# Substitutions in an antibody Fv against an archaeal gamma-glutamylcyclotransferase

The target is gamma-glutamylcyclotransferase from a Thermoprotei archaeon.

Target sequence: MMELLFVYGSLKRGCSGHRVLLEARAKFICNARTTEKFDVEVLGGYPAAVPSSCGVQLEGELYEVEDLSIVDYYEDVPELYERVMVEVVCRDGRRFRAWMYVAKRT

Starting Fv, numbered sequentially along each chain: VH: EVQLVESGGGVVQPGGSLRLSCVASGFTISDLGTNWVRQAPGKGLEWVAFVKIDRNRKYYAESVRGRFTISRDDSKNTVFLQMDSLRPEDTAIYYCAKGIYSRVNSRGVFFIDHWGQGTLVTVSS VL: QSALTQPASVSGSPGQSITISCTGTTSGDISSKSISWYQQHPGKAPKAIIFDNSERLSGISNRFSGSKFGNTASLTISGLQAEDEADYYCAALGPSAKTLFGGGTKVTVL

Structure prediction before any mutation:
Amino acid sequence: MMELLFVYGSLKRGCSGHRVLLEARAKFICNARTTEKFDVEVLGGYPAAVPSSCGVQLEGELYEVEDLSIVDYYEDVPELYERVMVEVVCRDGRRFRAWMYVAKRT
Amino acid sequence: EVQLVESGGGVVQPGGSLRLSCVASGFTISDLGTNWVRQAPGKGLEWVAFVKIDRNRKYYAESVRGRFTISRDDSKNTVFLQMDSLRPEDTAIYYCAKGIYSRVNSRGVFFIDHWGQGTLVTVSS
Amino acid sequence: QSALTQPASVSGSPGQSITISCTGTTSGDISSKSISWYQQHPGKAPKAIIFDNSERLSGISNRFSGSKFGNTASLTISGLQAEDEADYYCAALGPSAKTLFGGGTKVTVL
């Protein structure tokens, strides 16, 4: 089943984790921005978004992904990160609801 | 094909240290990381530690937590297990083993697929 | 001590079918987990034979089959042969990427 995934960190093109999206059979859709706001913390040496009304909209990339299980594995779900559904806007104005990895609280 | 060769085993006194090495050769497109699994004489398999290839995440069994450290040297295709504060119950053959990703239908599956031949660690006075 | 329970031993005559069970415990429920099976001949390293409950690895005879129902996985060896005499371990990969092994089953061919 195809899912939508917004990435803002090491999974982006040219970054150290991007090969994981290749394994997930991901197809690039657009450069995008979240409509909700987040702070970005460092978790284990990597960026981790936390929902925050005082934060910023995150810039990133939107993908169509065949297999989220390998991405969950890469993100150490549920130990370090969790997936949440967010709204993103492509630079061309199209709006999507997509999965996004955020820091697991507690 | 994929080969894993462990080394560094030996006899050591309680409280001592050893460093095991696992040298990998061959290619696994679906390689996720390297496990250490041990087997005490006459006993079953016990998972010890795992280091992921991506993001260098490390996991340990509770029985070794704080005493053992797993690490990688990608320039040598080598994974290490530093074993400190060794106890007699750590006596075992230590295997390195590759965790892999495989696709079943549209779903990813994770398991250990390749094992080395093991290296013996004996902790004895 | 093992997170997964296996019988200590199973025996059969050549040509028979035998089944090895693997049941989750309170520390290792497997109803939602992918189960793999490993064969270990005496003095040798383990070898993977089954993954994802029932998928055979390349080169593994179709005499080996796996299944899982609820909290119990099973490995069946049909047409039992002398070379099947070995120890067999089930393993589960949990959501935290930690591997849980069963206690192992010694298969004897009579």

None of these binders has been made or tested, so every structure and binding effect is a prediction.

## Trial 1: VH R57K and VL A97D

VH R57K with VL A97D gives a poorer predicted binder than the starting design, which remains the reference. The pair keeps a positive charge in CDR-H2 and adds a negative one to CDR-L3. Neither design docks convincingly, so contacts cannot explain the drop.

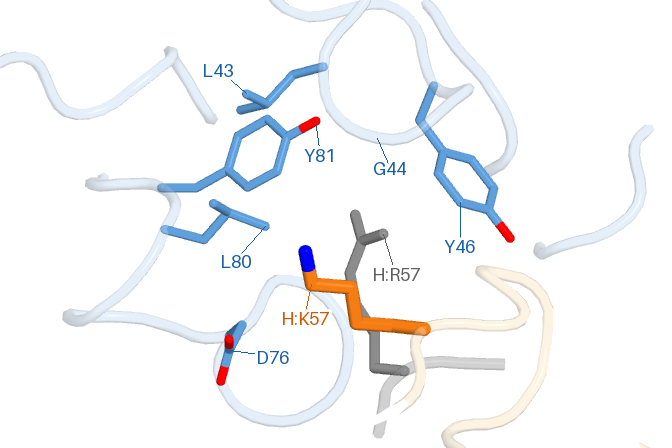
VH R57K, with the old side chain in gray, the new one in orange, and target residues including Tyr46, Asp76 and Leu80 in blue. Here and below, any dashes link polar atoms that lie close in one sampled model; only those that persist from model to model count as bonds in the text.

## Trial 2: VH G108K

VH G108K also makes a poorer predicted binder and is dropped. A flexible CDR-H3 glycine becomes a long, charged residue, but the Fv's placement is too uncertain to say what it meets.

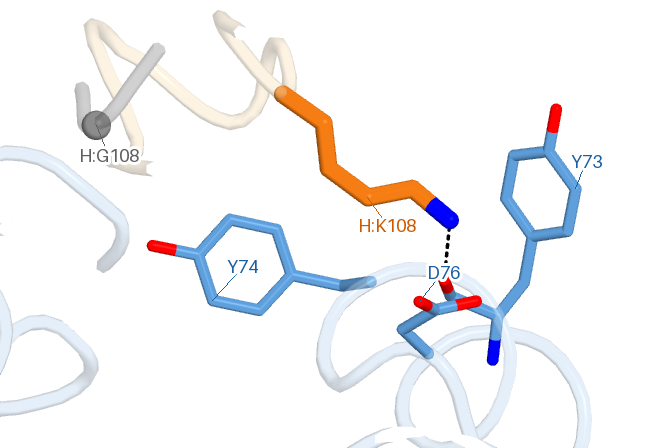
VH G108K with target Tyr73, Tyr74 and Asp76, the old binder superimposed on the new pose.

## Trial 3: VH K52A and D54R

With VH K52A and D54R, the Fv is a poorer predicted binder than the reference. Moving a positive charge along CDR-H2 and removing an acid still yields no reliable binding mode to interpret.

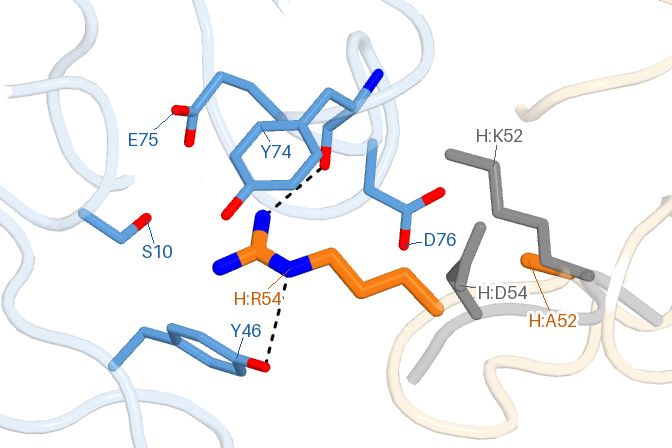
VH K52A and D54R with target Tyr74, Glu75 and Asp76, the old binder superimposed on the new pose.

## Trial 4: VH L32M and Y59N

Combining VH L32M and Y59N produces a poorer predicted binder, so the starting design stays. CDR-H1 gets a more flexible side chain and CDR-H2 loses an aromatic ring. Without a trustworthy pose, the cause is unclear.

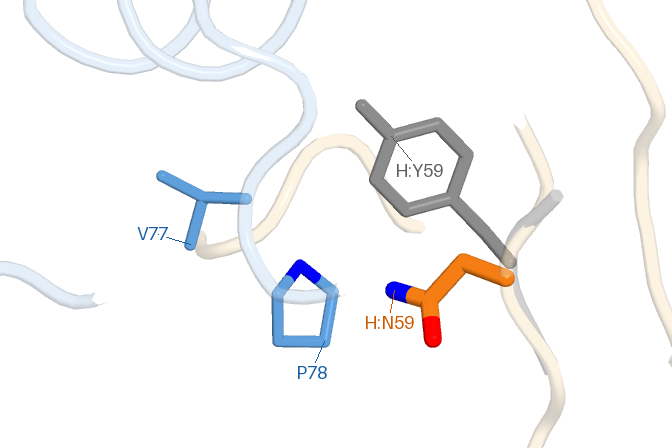
VH Y59N with target Val77 and Pro78, the old binder superimposed on the new pose.

## Trial 5: VH D54F

VH D54F makes a far better predicted binder and becomes the reference. The Fv now has a defined pose, with this CDR-H2 phenylalanine against target Val20, Tyr73 and Tyr74. These helical residues offer a largely nonpolar patch, which probably suits a ring much better than an aspartate that is costly to pull out of water.

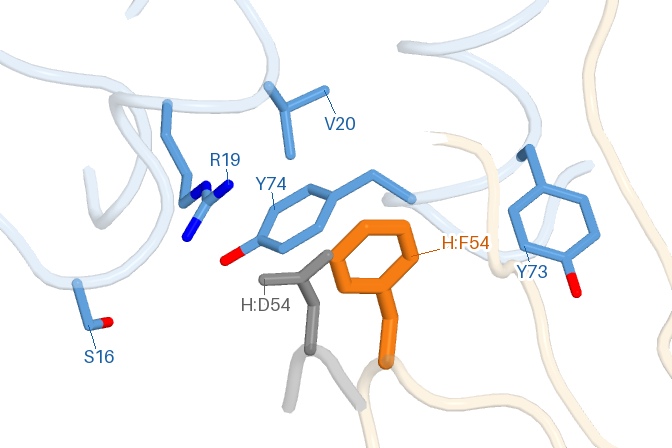
VH D54F with target Arg19, Val20, Tyr73 and Tyr74.

## Trial 6: VH S106N and VL S96R

Adding VH S106N and VL S96R leaves a far poorer predicted binder, and the pair is discarded. In the reference, VH Ser106 in CDR-H3 grazes target Glu66 and Asp67, while VL Ser96 in CDR-L3 just reaches target Glu79. With both serines enlarged, the pose becomes uncertain again. This trial cannot assign the loss to either substitution.

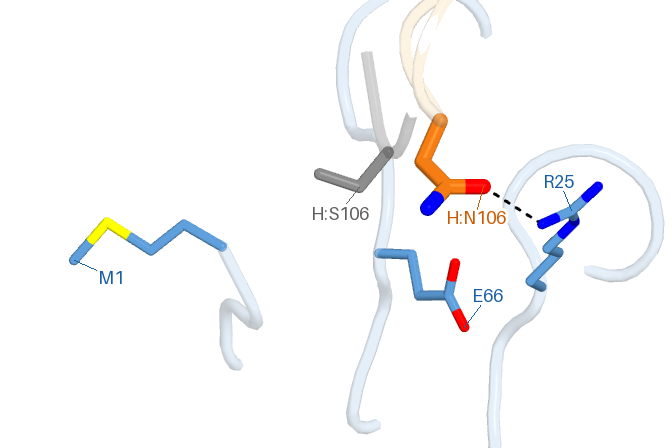
VH S106N with target Met1, Arg25 and Glu66.

## Trial 7: VH G108L

The VH G108L variant is a better predicted binder and is carried forward. Leucine keeps the glycine's backbone hydrogen bond to target Asp67 and adds packing against target Ile70. Elsewhere, VH Tyr101 gains a hydrogen bond to target Glu23.

Pairing two aliphatic side chains plausibly explains part of the gain. Lysine here was tried before the Fv had a defined pose, so it offers no clean comparison.

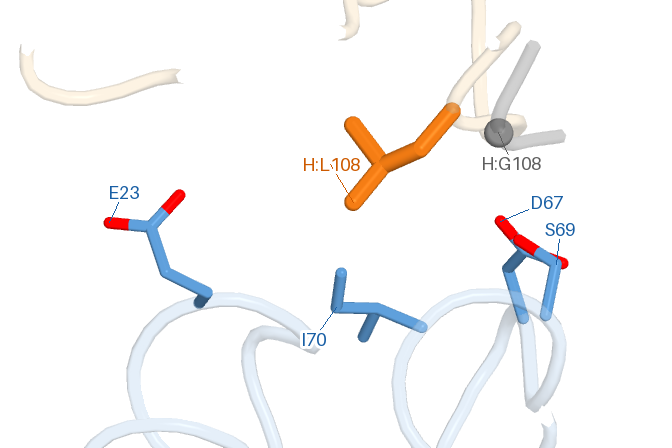
VH G108L with target Glu23, Asp67, Ser69 and Ile70.

## Trial 8: VH F110V

VH F110V yields a poorer predicted binder, so the phenylalanine stays. Its ring reaches from CDR-H3 across target Ser69, Ile70 and Tyr73, whereas valine reaches only Tyr73. VH Leu32 also loses its backbone hydrogen bond to Tyr73, VH Phe50 its packing there, and VH Arg55 its packing against target Glu75.

A new salt bridge between VH Arg103 and target Asp67 does not compensate. The large ring appears to help seat several loops on this helix.

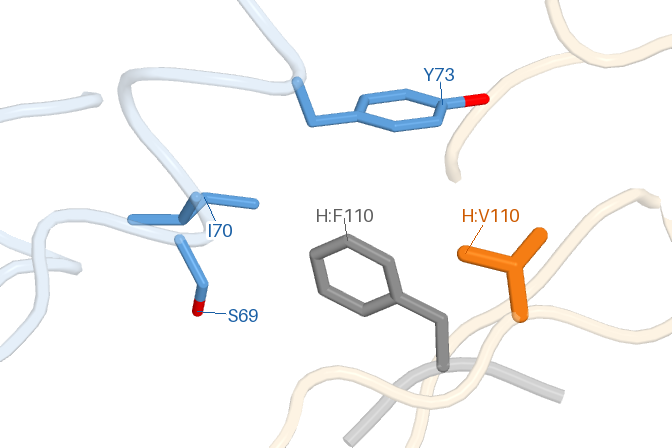
VH F110V with target Ser69, Ile70 and Tyr73.

## Trial 9: VH I29S

VH I29S gives a comparable predicted binder, and the reference is unchanged. Neither residue makes lasting contact with the target from this CDR-H1 position, which may be why losing hydrophobic bulk matters little.

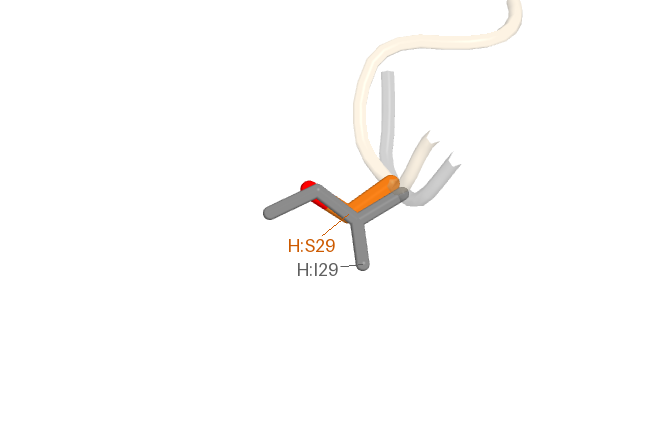
VH I29S, with no target residue near enough to show.

## Trial 10: VH R103Q

A poorer predicted binder results from VH R103Q, which is not kept. The CDR-H3 arginine hydrogen-bonds to the backbone of target Glu23 and lies against target Arg25, despite their shared positive charge. Glutamine removes that repulsion but loses the hydrogen bond and only brushes Arg25. Arginine's contacts apparently outweigh the electrostatic cost.

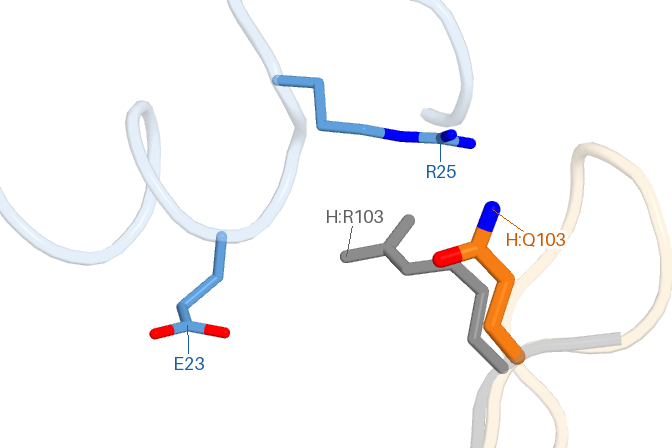
VH R103Q with target Glu23 and Arg25.

## Trial 11: VH I53V and G99L

Together, VH I53V and G99L make a better predicted binder, and both enter the reference. Position 53 in CDR-H2 has no persistent target contact before or after. In CDR-H3, Leu99 now rests against target Tyr73, which glycine did not engage.

VH Lys52 gains packing with target Asp76, while VH Arg55 and Phe110 lose theirs with target Tyr74 and Ser69, respectively. Fuller coverage of Tyr73 is a plausible explanation, although neither substitution is tried alone.

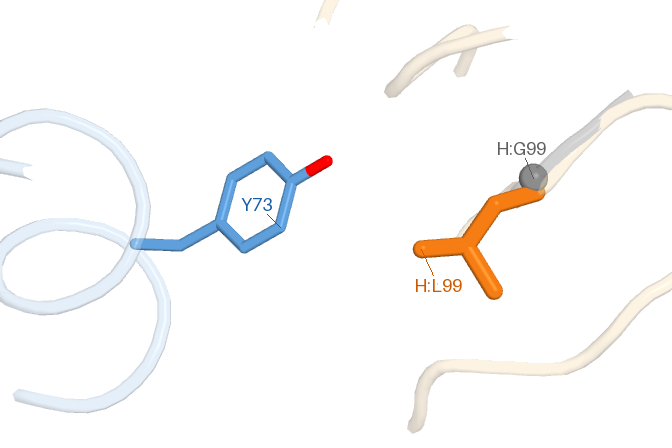
VH G99L with target Tyr73.

## Trial 12: VL S96R

On its own, VL S96R gives about as good a predicted binder as the reference and is not adopted. Both side chains lie against target Glu79, and serine's hydrogen bond gives way to a salt bridge, apparently an even trade. This casts suspicion on VH S106N or the combination in trial 6, though the reference has since changed.

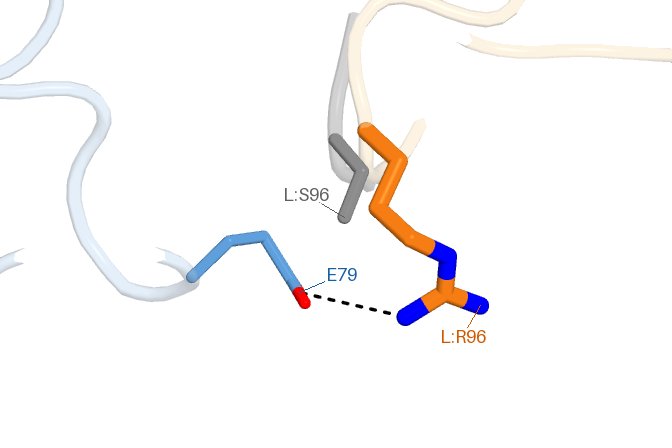
VL S96R with target Glu79.

## Trial 13: VH I29L and S106T

With VH I29L and S106T, the Fv is a similar predicted binder, so neither is retained. In the current reference, VH Ile29 skims target Arg19 and Glu23, and leucine loses that marginal contact. Threonine sits against target Glu66 as serine does, and VH Arg55 regains packing with target Tyr74. These conservative changes seem to be tolerated together.

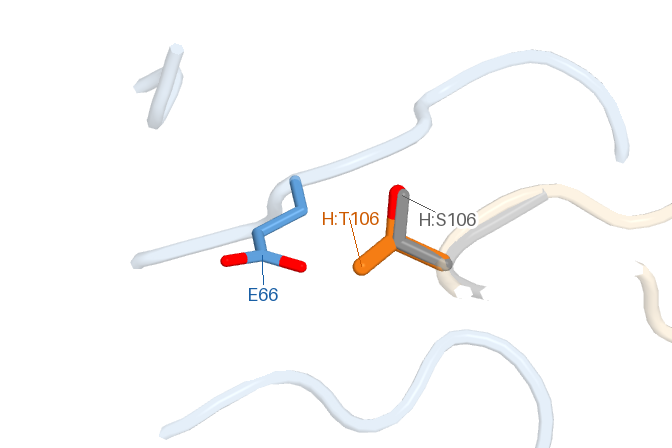
VH S106T with target Glu66.

## Trial 14: VH F50I and VL S96R

Pairing VH F50I with VL S96R gives a better predicted binder, which becomes the reference. In CDR-H2, isoleucine only grazes target Tyr73, where phenylalanine packed. VL Arg96 again replaces a hydrogen bond to target Glu79 with a salt bridge. VH Tyr59 gains packing with target Asp76 as VH Lys52 loses it, and VH Phe110 recovers its contact with target Ser69.

Since S96R alone makes little difference to the same reference, the gain points to F50I, either by itself or in concert with the arginine. The smaller side chain may let its neighbors settle more favorably.

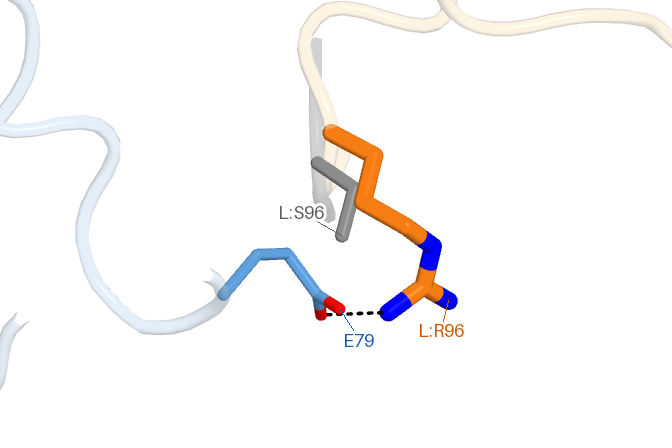
VL S96R with target Glu79.

## Trial 15: VH T28S and VL T99W

VH T28S plus VL T99W is a poorer predicted binder, and the reference stands. Neither position, in CDR-H1 and CDR-L3 respectively, holds a target contact before or after, although VH Phe110 loses its packing with target Ser69. The effect may be indirect, and the contacts do not settle its cause.

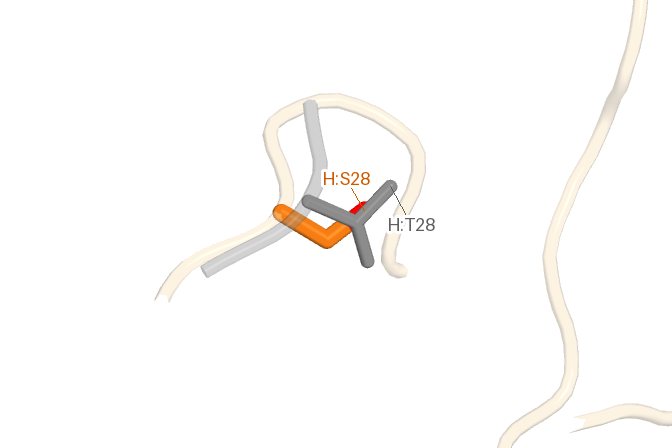
VH T28S, with no target residue near enough to show.

## The design with VH F50I, I53V, D54F, G99L, G108L and VL S96R

The reference from trial 14 is the best overall. It is a far better predicted binder than the starting Fv and has a confidently modelled interface.

Final sequence: VH: EVQLVESGGGVVQPGGSLRLSCVASGFTISDLGTNWVRQAPGKGLEWVAIVKVFRNRKYYAESVRGRFTISRDDSKNTVFLQMDSLRPEDTAIYYCAKLIYSRVNSRLVFFIDHWGQGTLVTVSS VL: QSALTQPASVSGSPGQSITISCTGTTSGDISSKSISWYQQHPGKAPKAIIFDNSERLSGISNRFSGSKFGNTASLTISGLQAEDEADYYCAALGPRAKTLFGGGTKVTVL

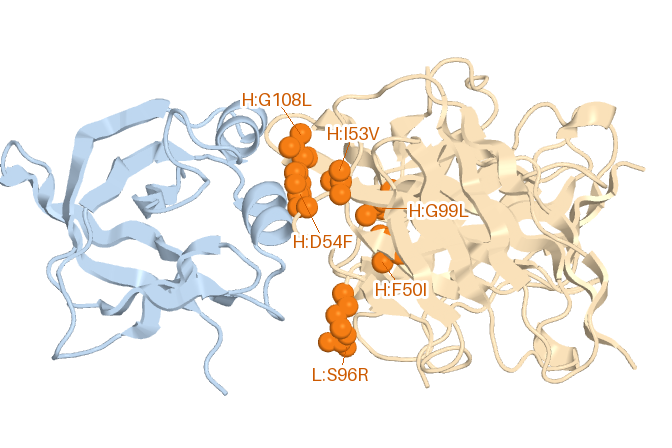
The whole final complex, with the target in pale blue, the binder in pale orange, and side chains that differ from the start as orange spheres.

The predictions favor hydrophobic coverage of the target helix carrying Ile70, Tyr73 and Tyr74. Phenylalanine at VH 54, which also reaches target Arg19 and Val20, brings the largest gain. VH Phe110 spans the helix, VH Leu108 covers Ile70, and VH Leu32 and Leu99 meet Tyr73.

Around this core, the modelled interface matches target acids with basic or hydrogen-bonding groups. VH Lys52, Arg57 and Tyr59 engage Asp76, VH Arg55 pairs with Glu75, and VL Arg96 pairs with Glu79. From CDR-H3, Tyr101 and Arg103 hydrogen-bond to target Glu23, Ser106 to target Glu66, and the Leu108 backbone to target Asp67.

The predictions disfavor aspartate at VH 54, shrinking VH Phe110 to valine, and replacing VH Arg103 with glutamine. Serine or threonine is the safer choice at VH 106. Extra bulk or charge pairing does not always help: the VL Arg96 salt bridge adds little alone, and alongside it the predictions favor isoleucine over phenylalanine at VH 50.